Designing a minibinder for an invasion associated locus B family protein

A glycine sits in one strand of the target, an invasion associated locus B family protein. Having no side chain, it leaves a low spot among its larger neighbours. This site and a nearby target helix face a helical minibinder of 93 residues. All structures and binding effects described here are predictions, not measurements.

Target sequence: MTCKLSTATRSVIASAFFVAGMAGVAFAQDSSGDASQAQPPKGWFKACTKQADNDVCITQNLKAASNGQLVTAVGLITVKGKANQKLLQVSVPSARLIQPGIAMQIDDNKKQQLGYAVCMPDKCVAEVPLSDGLVNAFKRGGQVTFTSVNFRRQPNPVEVSLKGFTDAFEGAPMKQSELQQRQKLLQQQMQKKADTARQQLEQAQEKAKKQGN

Starting binder: MKENVTKEDIIKFLSELAKKNPEAKELLELLIEQVKESELTEEDYKTFELVYEAYKSGDKLGFFFNFYRFFTRFGGDEYFFLFIFVFLQLLRQ

A model of the two together, with the target as the first chain:
């Protein structure tokens, strides 16, 4: 299962490969008091960056399985400024049949097929233009179901609640400092686990030396 | 013998990219902070070497895919769509 890449693109990755807004610091963002959580935000949230003359906002939901593994993510991308554009992106784990794409259904509405645009080693991403009608359907809906087709040709539906979507989409973006702080806490927890495992190994090796006498 | 890439070499390279690419500056600075605070594995160093070799040779697709592999070792899932949006936009322009 391979990701399709357009070869007609002027690939200036070193010059403009990431669109982190120059004025991201200008969003006076402060999420003090929220440092206790080491997980990505649950439910719908919005983050924005500034890119030259454009504001890029992404309203997203990161759906995880009960074991914490990410199983579907959905992002509504709004670009405002010199360029004006709206996109829907949906990611699923790799090892999916490409041709069926991802079926999207809001409540009992008509299903819409989303075509895959790229597959990364761990995820495949479908993308379509985001119409005002689709935004309104997200605002009024109760849930949206994304169905990919696995390598055994079985449908794999994932339900995402639309509760909180309108508030996130229309509200203020999550503060950049809050996102950074949550990632920092997660890294510190992973480092602690690695240090503990190393200490336990060292203690077991010291025991083995003493008992091998 | 040949020189091994250090953590400081990686941070210097990312810092230079951030200066040359103002649109990516904020995300690159976040990545730099995470690299500084992490213990890098041998695999992380090998992935970065592939990033650097692709950069030097002008292999733009190799740079993107190896940079993605490096980025996902340190970046959170919440930045994934921003990363993909930039990549797809560049490929279509």
């Amino acid at each position: 299962m391979t990701c399709k890449l357009s070869t007609a693109t002027r690939s200036v990755i070193a010059s403009a490969f990431f669109v982190a807004g120059m004025a991201g610091v200008a969003f006076a963002q402060d999420s003090s008091g929220d440092a206790s959580q080491a997980q990505p935000p649950k439910g719908w949230f919005k983050a924005c960056t500034k890119q030259a003359d454009n504001d890029v906002c992404i309203t997203q939901n990161l759906k995880a399985a009960s074991n914490g593994q990410l199983v579907t993510a959905v992002g509504l991308i709004t670009v405002k400024g010199k360029a004006n554009q709206k996109l829907l992106q949906v990611s699923v784990p790799s090892a999916r049949l490409i041709q069926p794409g991802i079926a999207m259904q809001i409540d009992d509405n008509k299903k819409q097929q989303l075509g895959y645009a790229v597959c990364m080693p761990d995820k495949c991403v479908a993308e379509v233009p985001l119409s005002d009608g689709l935004v309104n359907a997200f605002k009024r809906g109760g849930q949206v179901t994304f169905t990919s087709v696995n390598f055994r040709r079985q449908p794999n539906p994932v339900e995402v609640s639309l509760k909180g979507f309108t508030d996130a989409f229309e509200g203020a973006p999550m503060k950049q400092s809050e996102l950074q702080q949550r990632q920092k806490l997660l890294q510190q927890q992973m480092q602690k686990k690695a240090d503990t495992a190393r200490q336990q190994l060292e203690q077991a090796q010291e025991k083995a030396k003493k008992q091998g006498n | 013998m040949k020189e091994n890439v250090t953590k400081e070499d990686i941070i210097k390279f990312l810092s230079e990219l951030a200066k040359k690419n103002p649109e990516a500056k904020e995300l690159l600075e976040l990545l730099i902070e995470q690299v500084k605070e992490s213990e890098l594995t041998e695999e992380d160093y090998k992935t970065f070497e592939l990033v650097y070799e692709a950069y030097k040779s002008g292999d733009k697709l190799g740079f993107f895919f190896n940079f993605y592999r490096f980025f996902t070792r340190f970046g959170g899932d919440e930045y994934f769509f921003l990363f993909i949006f930039v990549f797809l936009q560049l490929l279509r322009q």

That glycine is target G75, and the binder's F81 lies over it. From the same helix, the binder's fifth, F80, L82, I84, F85 and L88 rest on the surrounding strands. The preceding loop and the second helix reach the target helix around Q180, while the fourth helix meets target M120. In each round, a script makes substitutions in the best design so far.

Round 1. Will R69I+L82F let the binder engage the target more strongly?

Result: Yes, more strongly, by prediction. Binder L82 touches target T49 and I58, and phenylalanine keeps these while adding A47, C48 and V56. The binder also shifts, bringing its P22 into a backbone hydrogen bond with target A52. Position 69 makes no lasting contact in either form, so the ring's wider coverage is the likelier cause, though it is not tested alone. Both substitutions carry forward.

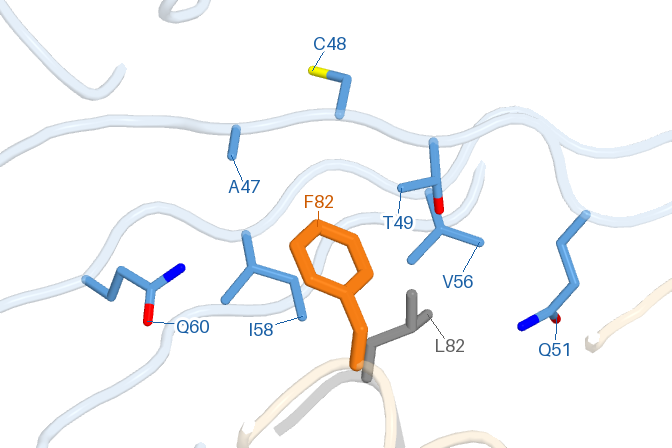
Binder L82F beside target A47, T49, V56 and I58, with the old side chain gray, the new one orange and target residues blue. Dashes in these pictures mark polar contacts in a single prediction; only those that persist from model to model count as bonds in the text.

Round 2. True or false: compared with the best design so far, E23Q+F81Y changes binding very little.

Result: False; predicted binding deteriorates sharply. Position 23 only grazes the target either way. Tyrosine at 81 hydrogen bonds to target A73 and S91 but loses Q60, the binder moves, and its F80 leaves S91. A hydroxyl may cost more to accommodate here than its hydrogen bonds repay. Neither substitution is kept.

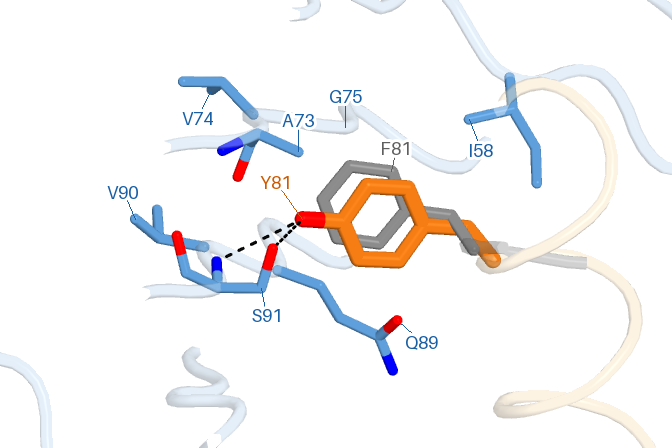
Binder F81Y among target A73, G75, Q89 and S91.

Round 3. Does E26H+Y79L+I84L confer improved recognition of the target?

Result: No, modelled recognition worsens. Histidine at 26 loses the glutamate's contact with target T49 and its hydrogen bond to the K50 backbone. Leucine at 79 adds target Q183, and leucine at 84 trades target M120 for Q89 as the binder shifts. The lost hydrogen bond could matter, but the effects cannot be separated. The set is dropped.

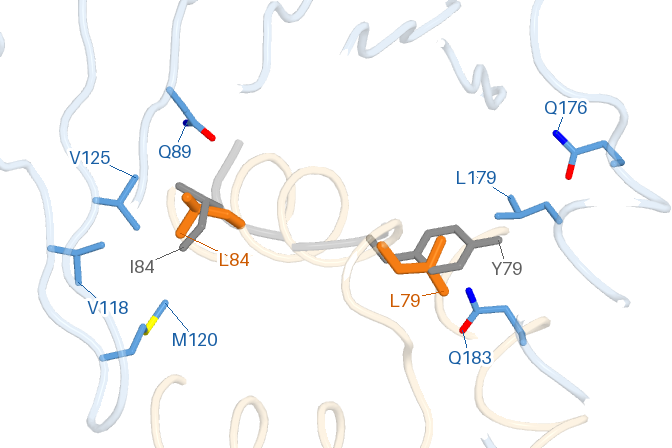
Binder I84L and Y79L with target M120, V125, L179 and Q183.

Round 4. Would the F80H variant bind less well than the best design so far?

Result: No, it is expected to bind about as well. Binder F80 lies against target S91, K123 and V125. Histidine gives up V125 but stays on K123 and hydrogen bonds to S91, plausibly an even exchange of nonpolar for polar contact. F80 stays.

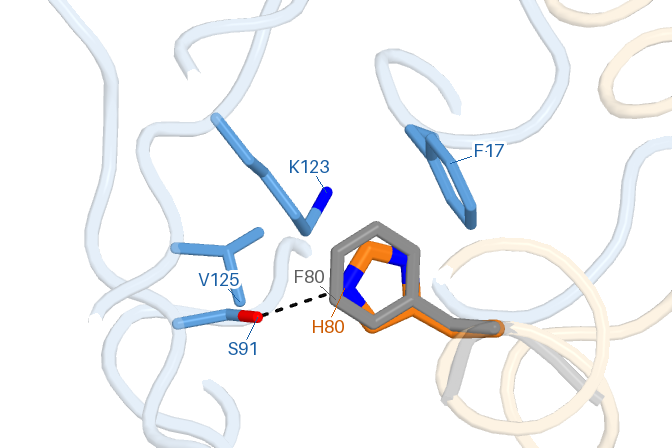
Binder F80H near target S91, K123 and V125.

Round 5. If the binder carried D77E, would its binding get stronger?

Result: No, computed binding stays about the same. Both acids touch target L70, and the longer glutamate also forms a salt bridge with K123. Pairing flexible side chains costs them motion and hydration, which may cancel the gain. D77 remains.

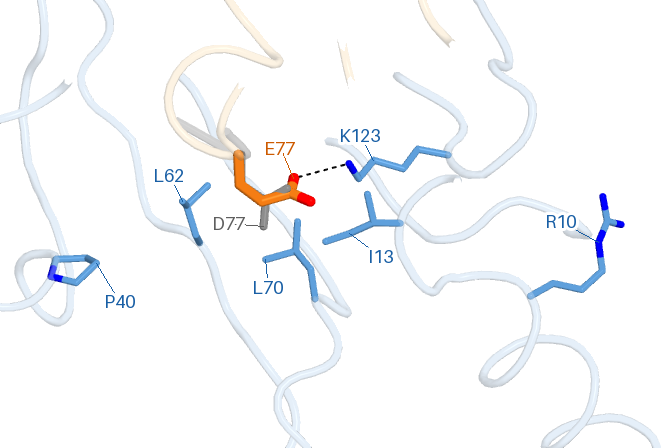
Binder D77E alongside target L70 and K123.

Round 6. Will G75E+Y79V+I84M give the binder a stronger hold on the target?

Result: No, the predicted hold is weaker. The binder's own G75 brushes target Q183, whereas glutamate finds no stable partner. Valine at 79 loses target L179, and methionine at 84 keeps M120 and V125. The binder also shifts and loses its backbone hydrogen bond to target A52. These losses may explain the decline, and the variant is set aside.

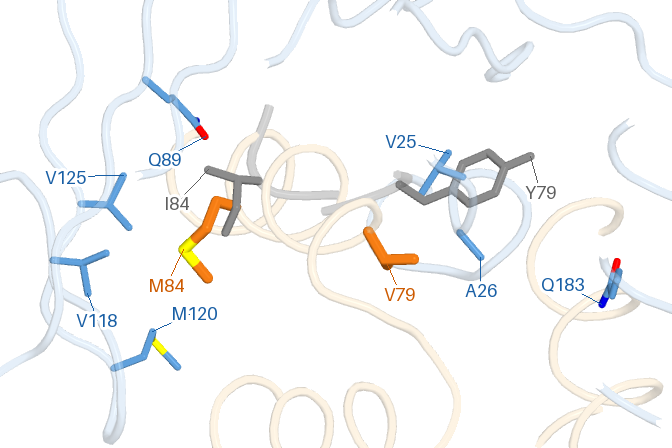
Binder I84M and Y79V with target M120, V125 and Q183.

Round 7. True or false: F80Q makes very little difference to binding.

Result: False; modelled binding deteriorates. Glutamine hydrogen bonds to target K123 but gives up the ring's packing against S91, K123 and V125, and the binder repositions. Since histidine is tolerated here, the position seems to prefer a flat ring, even a polar one, to a flexible amide. F80 is retained.

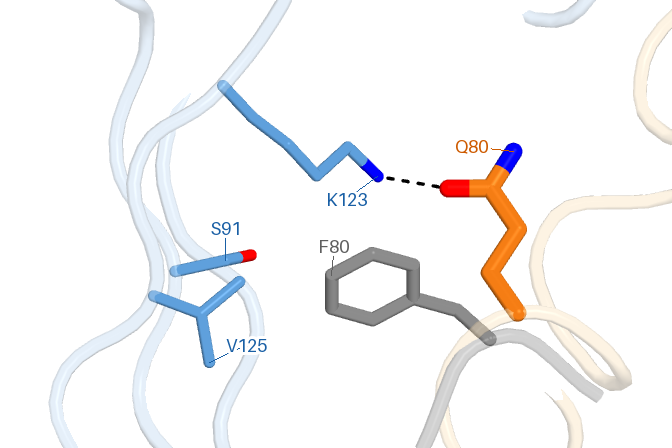
Binder F80Q near target S91, K123 and V125.

Round 8. Does F65L+N66K+F82K improve recognition of the target?

Result: No, predicted recognition is far worse. The variant cannot be placed reliably on the target, so its contacts are unknown. Beforehand, binder F65 only skims target M120 and N66 has no regular partner, while F82 covers a largely nonpolar patch including target A47, V56 and I58. Putting a charge there is the leading suspect. None of these substitutions is kept.

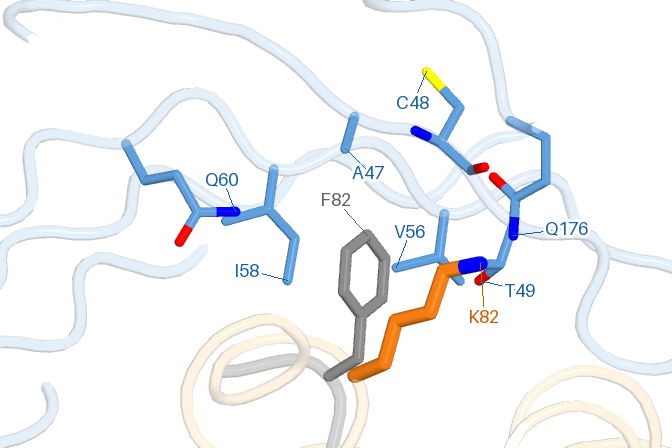
Binder F82K, laid onto the earlier design's pose, with target A47, T49, V56 and I58.

Round 9. Would the L88R variant bind less well than the best design so far?

Result: No, it is predicted to bind better. Leucine rests on target V118, whereas arginine forms a salt bridge with target E127. The binder settles differently, with its F64 and F80 now against target M120. This lone substitution earns the credit, probably by placing a positive charge within reach of the acid. R88 carries forward.

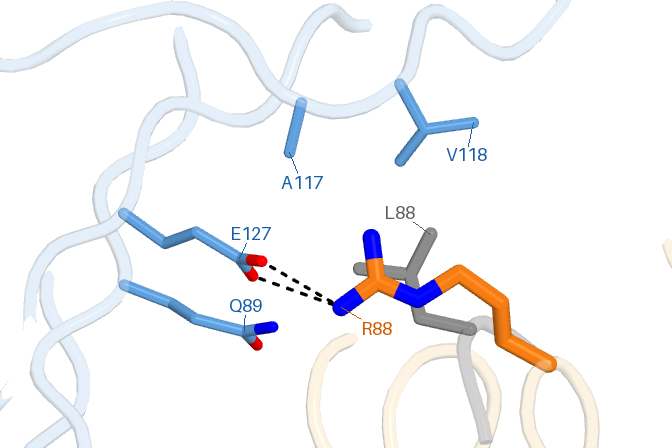
Binder L88R beside target A117, V118 and E127.

Round 10. If the binder carried L30M+G75M+E78Y, would its binding get stronger?

Result: Yes, it is expected to get stronger. Tyrosine at 78 keeps target L62, L179 and the backbone hydrogen bond to Q60, leaves F45, and adds P40, P41, R182 and Q183. Methionine at 30 adds target Q176 to its Q180 contact, while methionine at 75 hardly reaches the target. Prolines make good partners for aromatic rings, so Y78 may contribute, but its share is not isolated. All three substitutions carry forward.

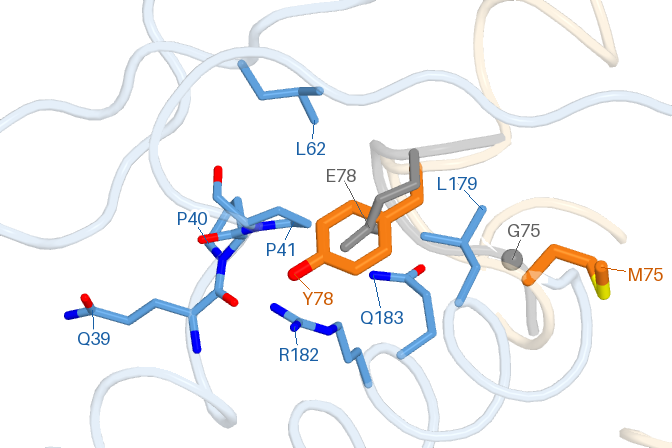
Binder E78Y and G75M with target P40, P41, L179 and Q183.

Round 11. Will F81V let the binder engage the target more strongly?

Result: No, less strongly, according to the prediction. Binder F81 spans target G75 and its neighbours, including I58, A73, Q89 and S91. Valine reaches only target I58 and I77. It appears too short to fill the space above the glycine, so F81 stays.

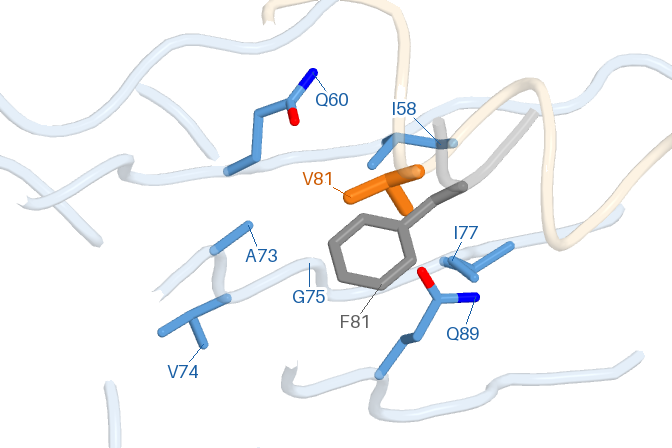
Binder F81V among target I58, G75, I77 and Q89.

Round 12. True or false: compared with the best design so far, L27F+Y78L changes binding very little.

Result: False; computed binding deteriorates. Phenylalanine at 27 firms up a marginal contact with target T49. Leucine at 78 exchanges target P40 for L186, and its backbone hydrogen bond moves from Q60 to Q183. Binder F82 and F85 also lose some contact with the strands, which may outweigh the gains. Either substitution could be responsible, and both are dropped.

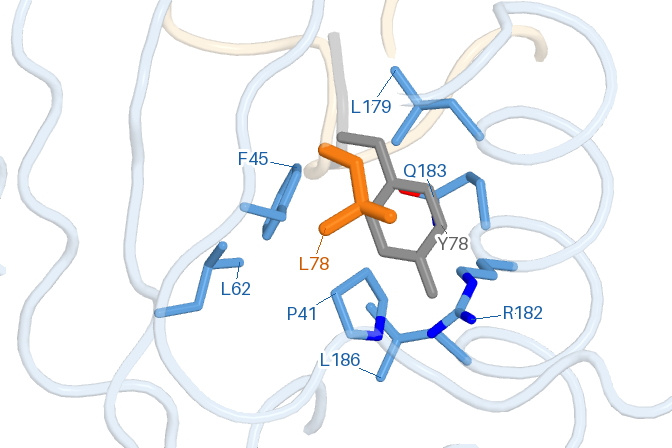
Binder Y78L, with the old binder laid onto the new pose, near target P41, L62, L179 and L186.

Round 13. Does R73V+F81Y+R88F confer improved recognition of the target?

Result: No, predicted recognition worsens. Position 73 bonds to target Q187 through its backbone, and valine preserves that. Tyrosine at 81 again hydrogen bonds to target A73 and S91 while binder F80 loses S91. Phenylalanine at 88 replaces the E127 salt bridge with packing on target A117 and V118, though binder R92 picks up E127. Earlier rounds cast suspicion on both new rings. The variant is discarded.

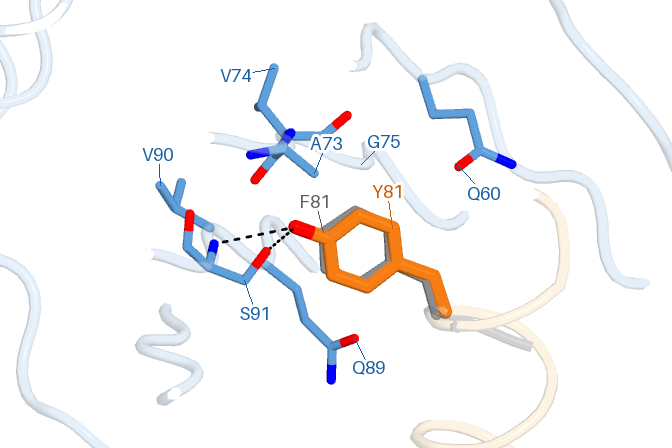
Binder F81Y with target Q60, A73, G75 and S91.

Round 14. Would the D77N+Y78L+F82T variant bind less well than the best design so far?

Result: Yes, less well, as modelled. Asparagine at 77 reduces the salt bridge that D77 now makes with target K123 to a hydrogen bond. Leucine at 78 loses target L62, R182 and Q60. Threonine at 82 scarcely reaches target T49 and I58, and uncovering that patch is plausibly a major cost. Nothing carries forward.

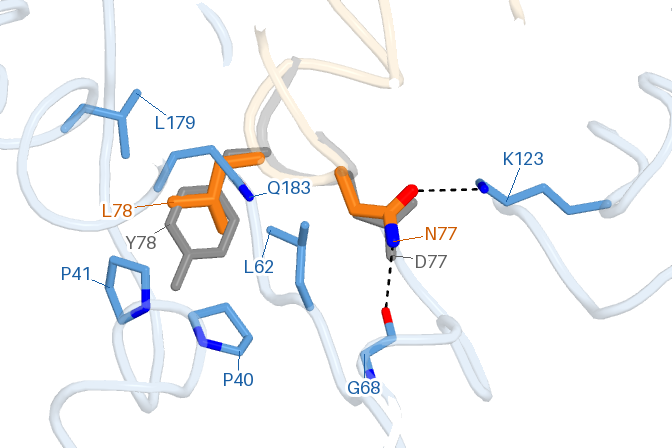
Binder Y78L and D77N beside target P40, P41, K123 and L179.

Round 15. If the binder carried E23L+Y79F+F85L, would its binding get stronger?

Result: No, predicted binding stays about the same. Position 23 still touches target Q51. Phenylalanine at 79 loses the hydrogen bond to target Q176 but keeps L179 and Q180. Leucine at 85 retains V56 while losing target I77, V79, Q85 and L87. New hydrogen bonds from binder E26 and M30 may compensate, but the contacts do not clearly explain this tolerance. The set is not adopted.

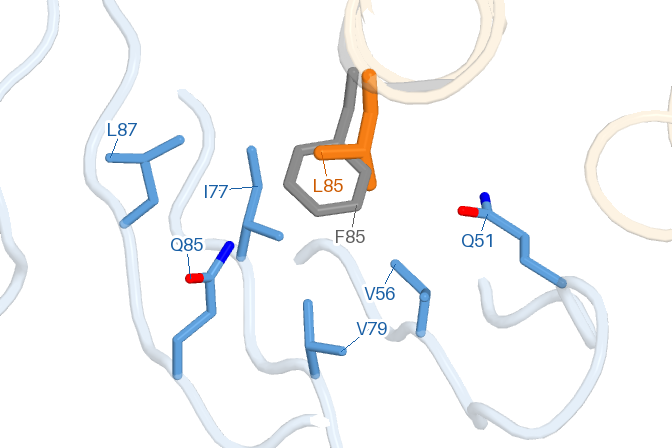
Binder F85L among target V56, I77, V79 and L87.

Round 16. Will E23Q+E33Q let the binder engage the target more strongly?

Result: No, about as strongly, by computation. Glutamine at 23 touches target Q51 just as glutamate does, and position 33 has no consistent contact in either form. Neither charge seems important, and the best design so far stands.

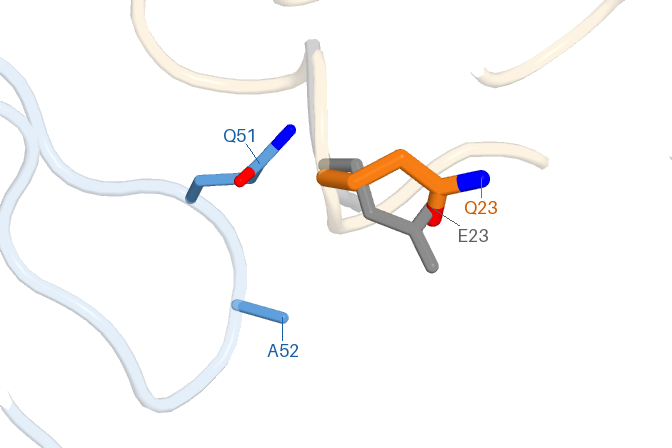
Binder E23Q next to target Q51 and A52.

Round 17. True or false: E26N+Y78V+F80H changes binding very little.

Result: True, as far as the prediction goes. Asparagine at 26 keeps the hydrogen bond to target T49 but loses K50. Valine at 78 leaves the prolines yet holds target L62, L179 and the backbone bond to Q60. Histidine at 80 again hydrogen bonds to target S91. In this combination, at least, a ring at 78 appears dispensable. The substitutions are not kept.

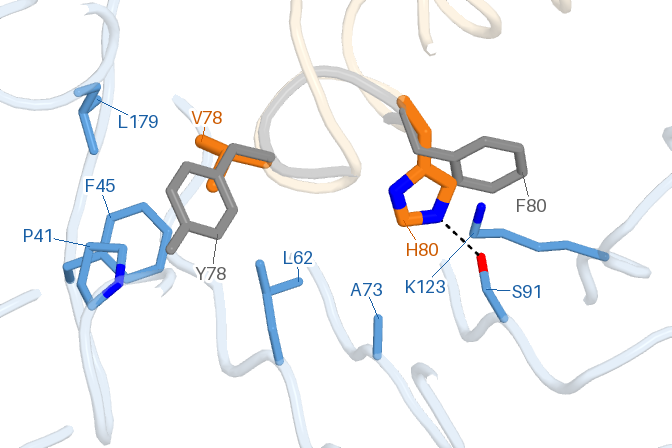
Binder Y78V and F80H with target L62, S91, K123 and L179.

Round 18. Does Y78F confer improved recognition of the target?

Result: No; modelled recognition is essentially unaffected. Phenylalanine keeps the tyrosine's partners, including target Q60, and adds L186 and a backbone hydrogen bond to Q183. The hydroxyl therefore seems to contribute little. Y78 remains.

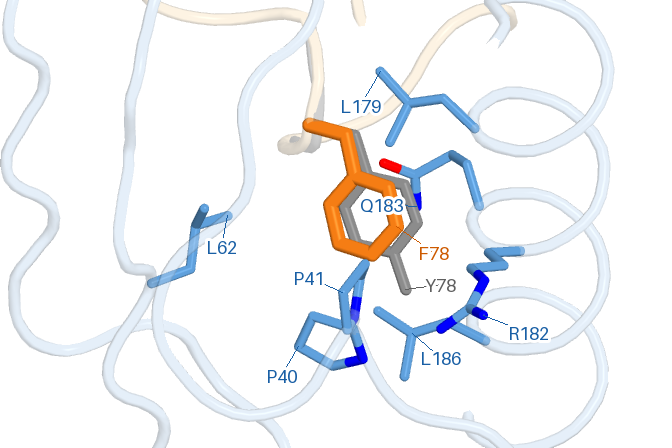
Binder Y78F, with the old binder laid onto the new pose, near target P40, P41, L179 and R182.

The best design overall comes from round 10 and carries L30M+R69I+G75M+E78Y+L82F+L88R. It is predicted to bind far better than the starting design, and its interface is modelled with confidence.

Final binder: MKENVTKEDIIKFLSELAKKNPEAKELLEMLIEQVKESELTEEDYKTFELVYEAYKSGDKLGFFFNFYIFFTRFMGDYYFFFFIFVFRQLLRQ

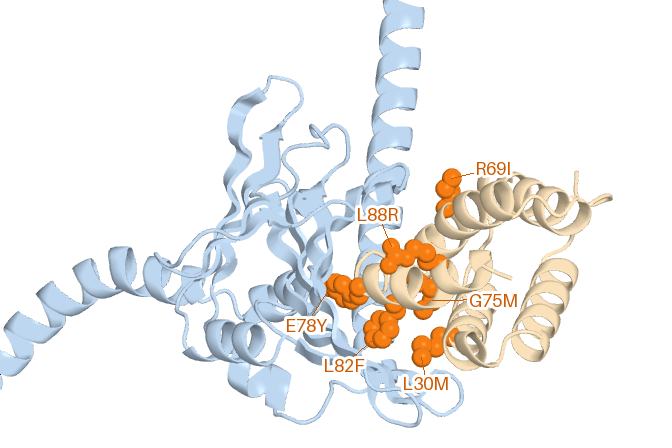
The whole final complex, with the target pale blue, the binder pale orange and side chains that differ from the start as orange spheres.

What does this target want from a binder? The predictions favor a run of rings laid across its strands. Binder position 81 does best with phenylalanine over target G75, and position 82 with phenylalanine on the patch around target A47 and I58, though 82 is never changed alone. Position 80 accepts phenylalanine or histidine. Further along that helix, arginine at 88 is favored opposite target E127.

In the binder's loop, tyrosine and phenylalanine serve about equally at 78, and valine passes in one combination. These all keep the backbone hydrogen bond to target Q60, which both leucine variants lose. Evidence from combined substitutions also leans toward a ring at 79 and isoleucine at 84, while positions 23, 33 and 85 look more forgiving.

The predictions argue against valine or tyrosine at 81, glutamine at 80, and a charged or small polar residue at 82. They also caution against trading away a well-seated ring for an extra hydrogen bond, since on this surface the fit of the side chain appears to matter more.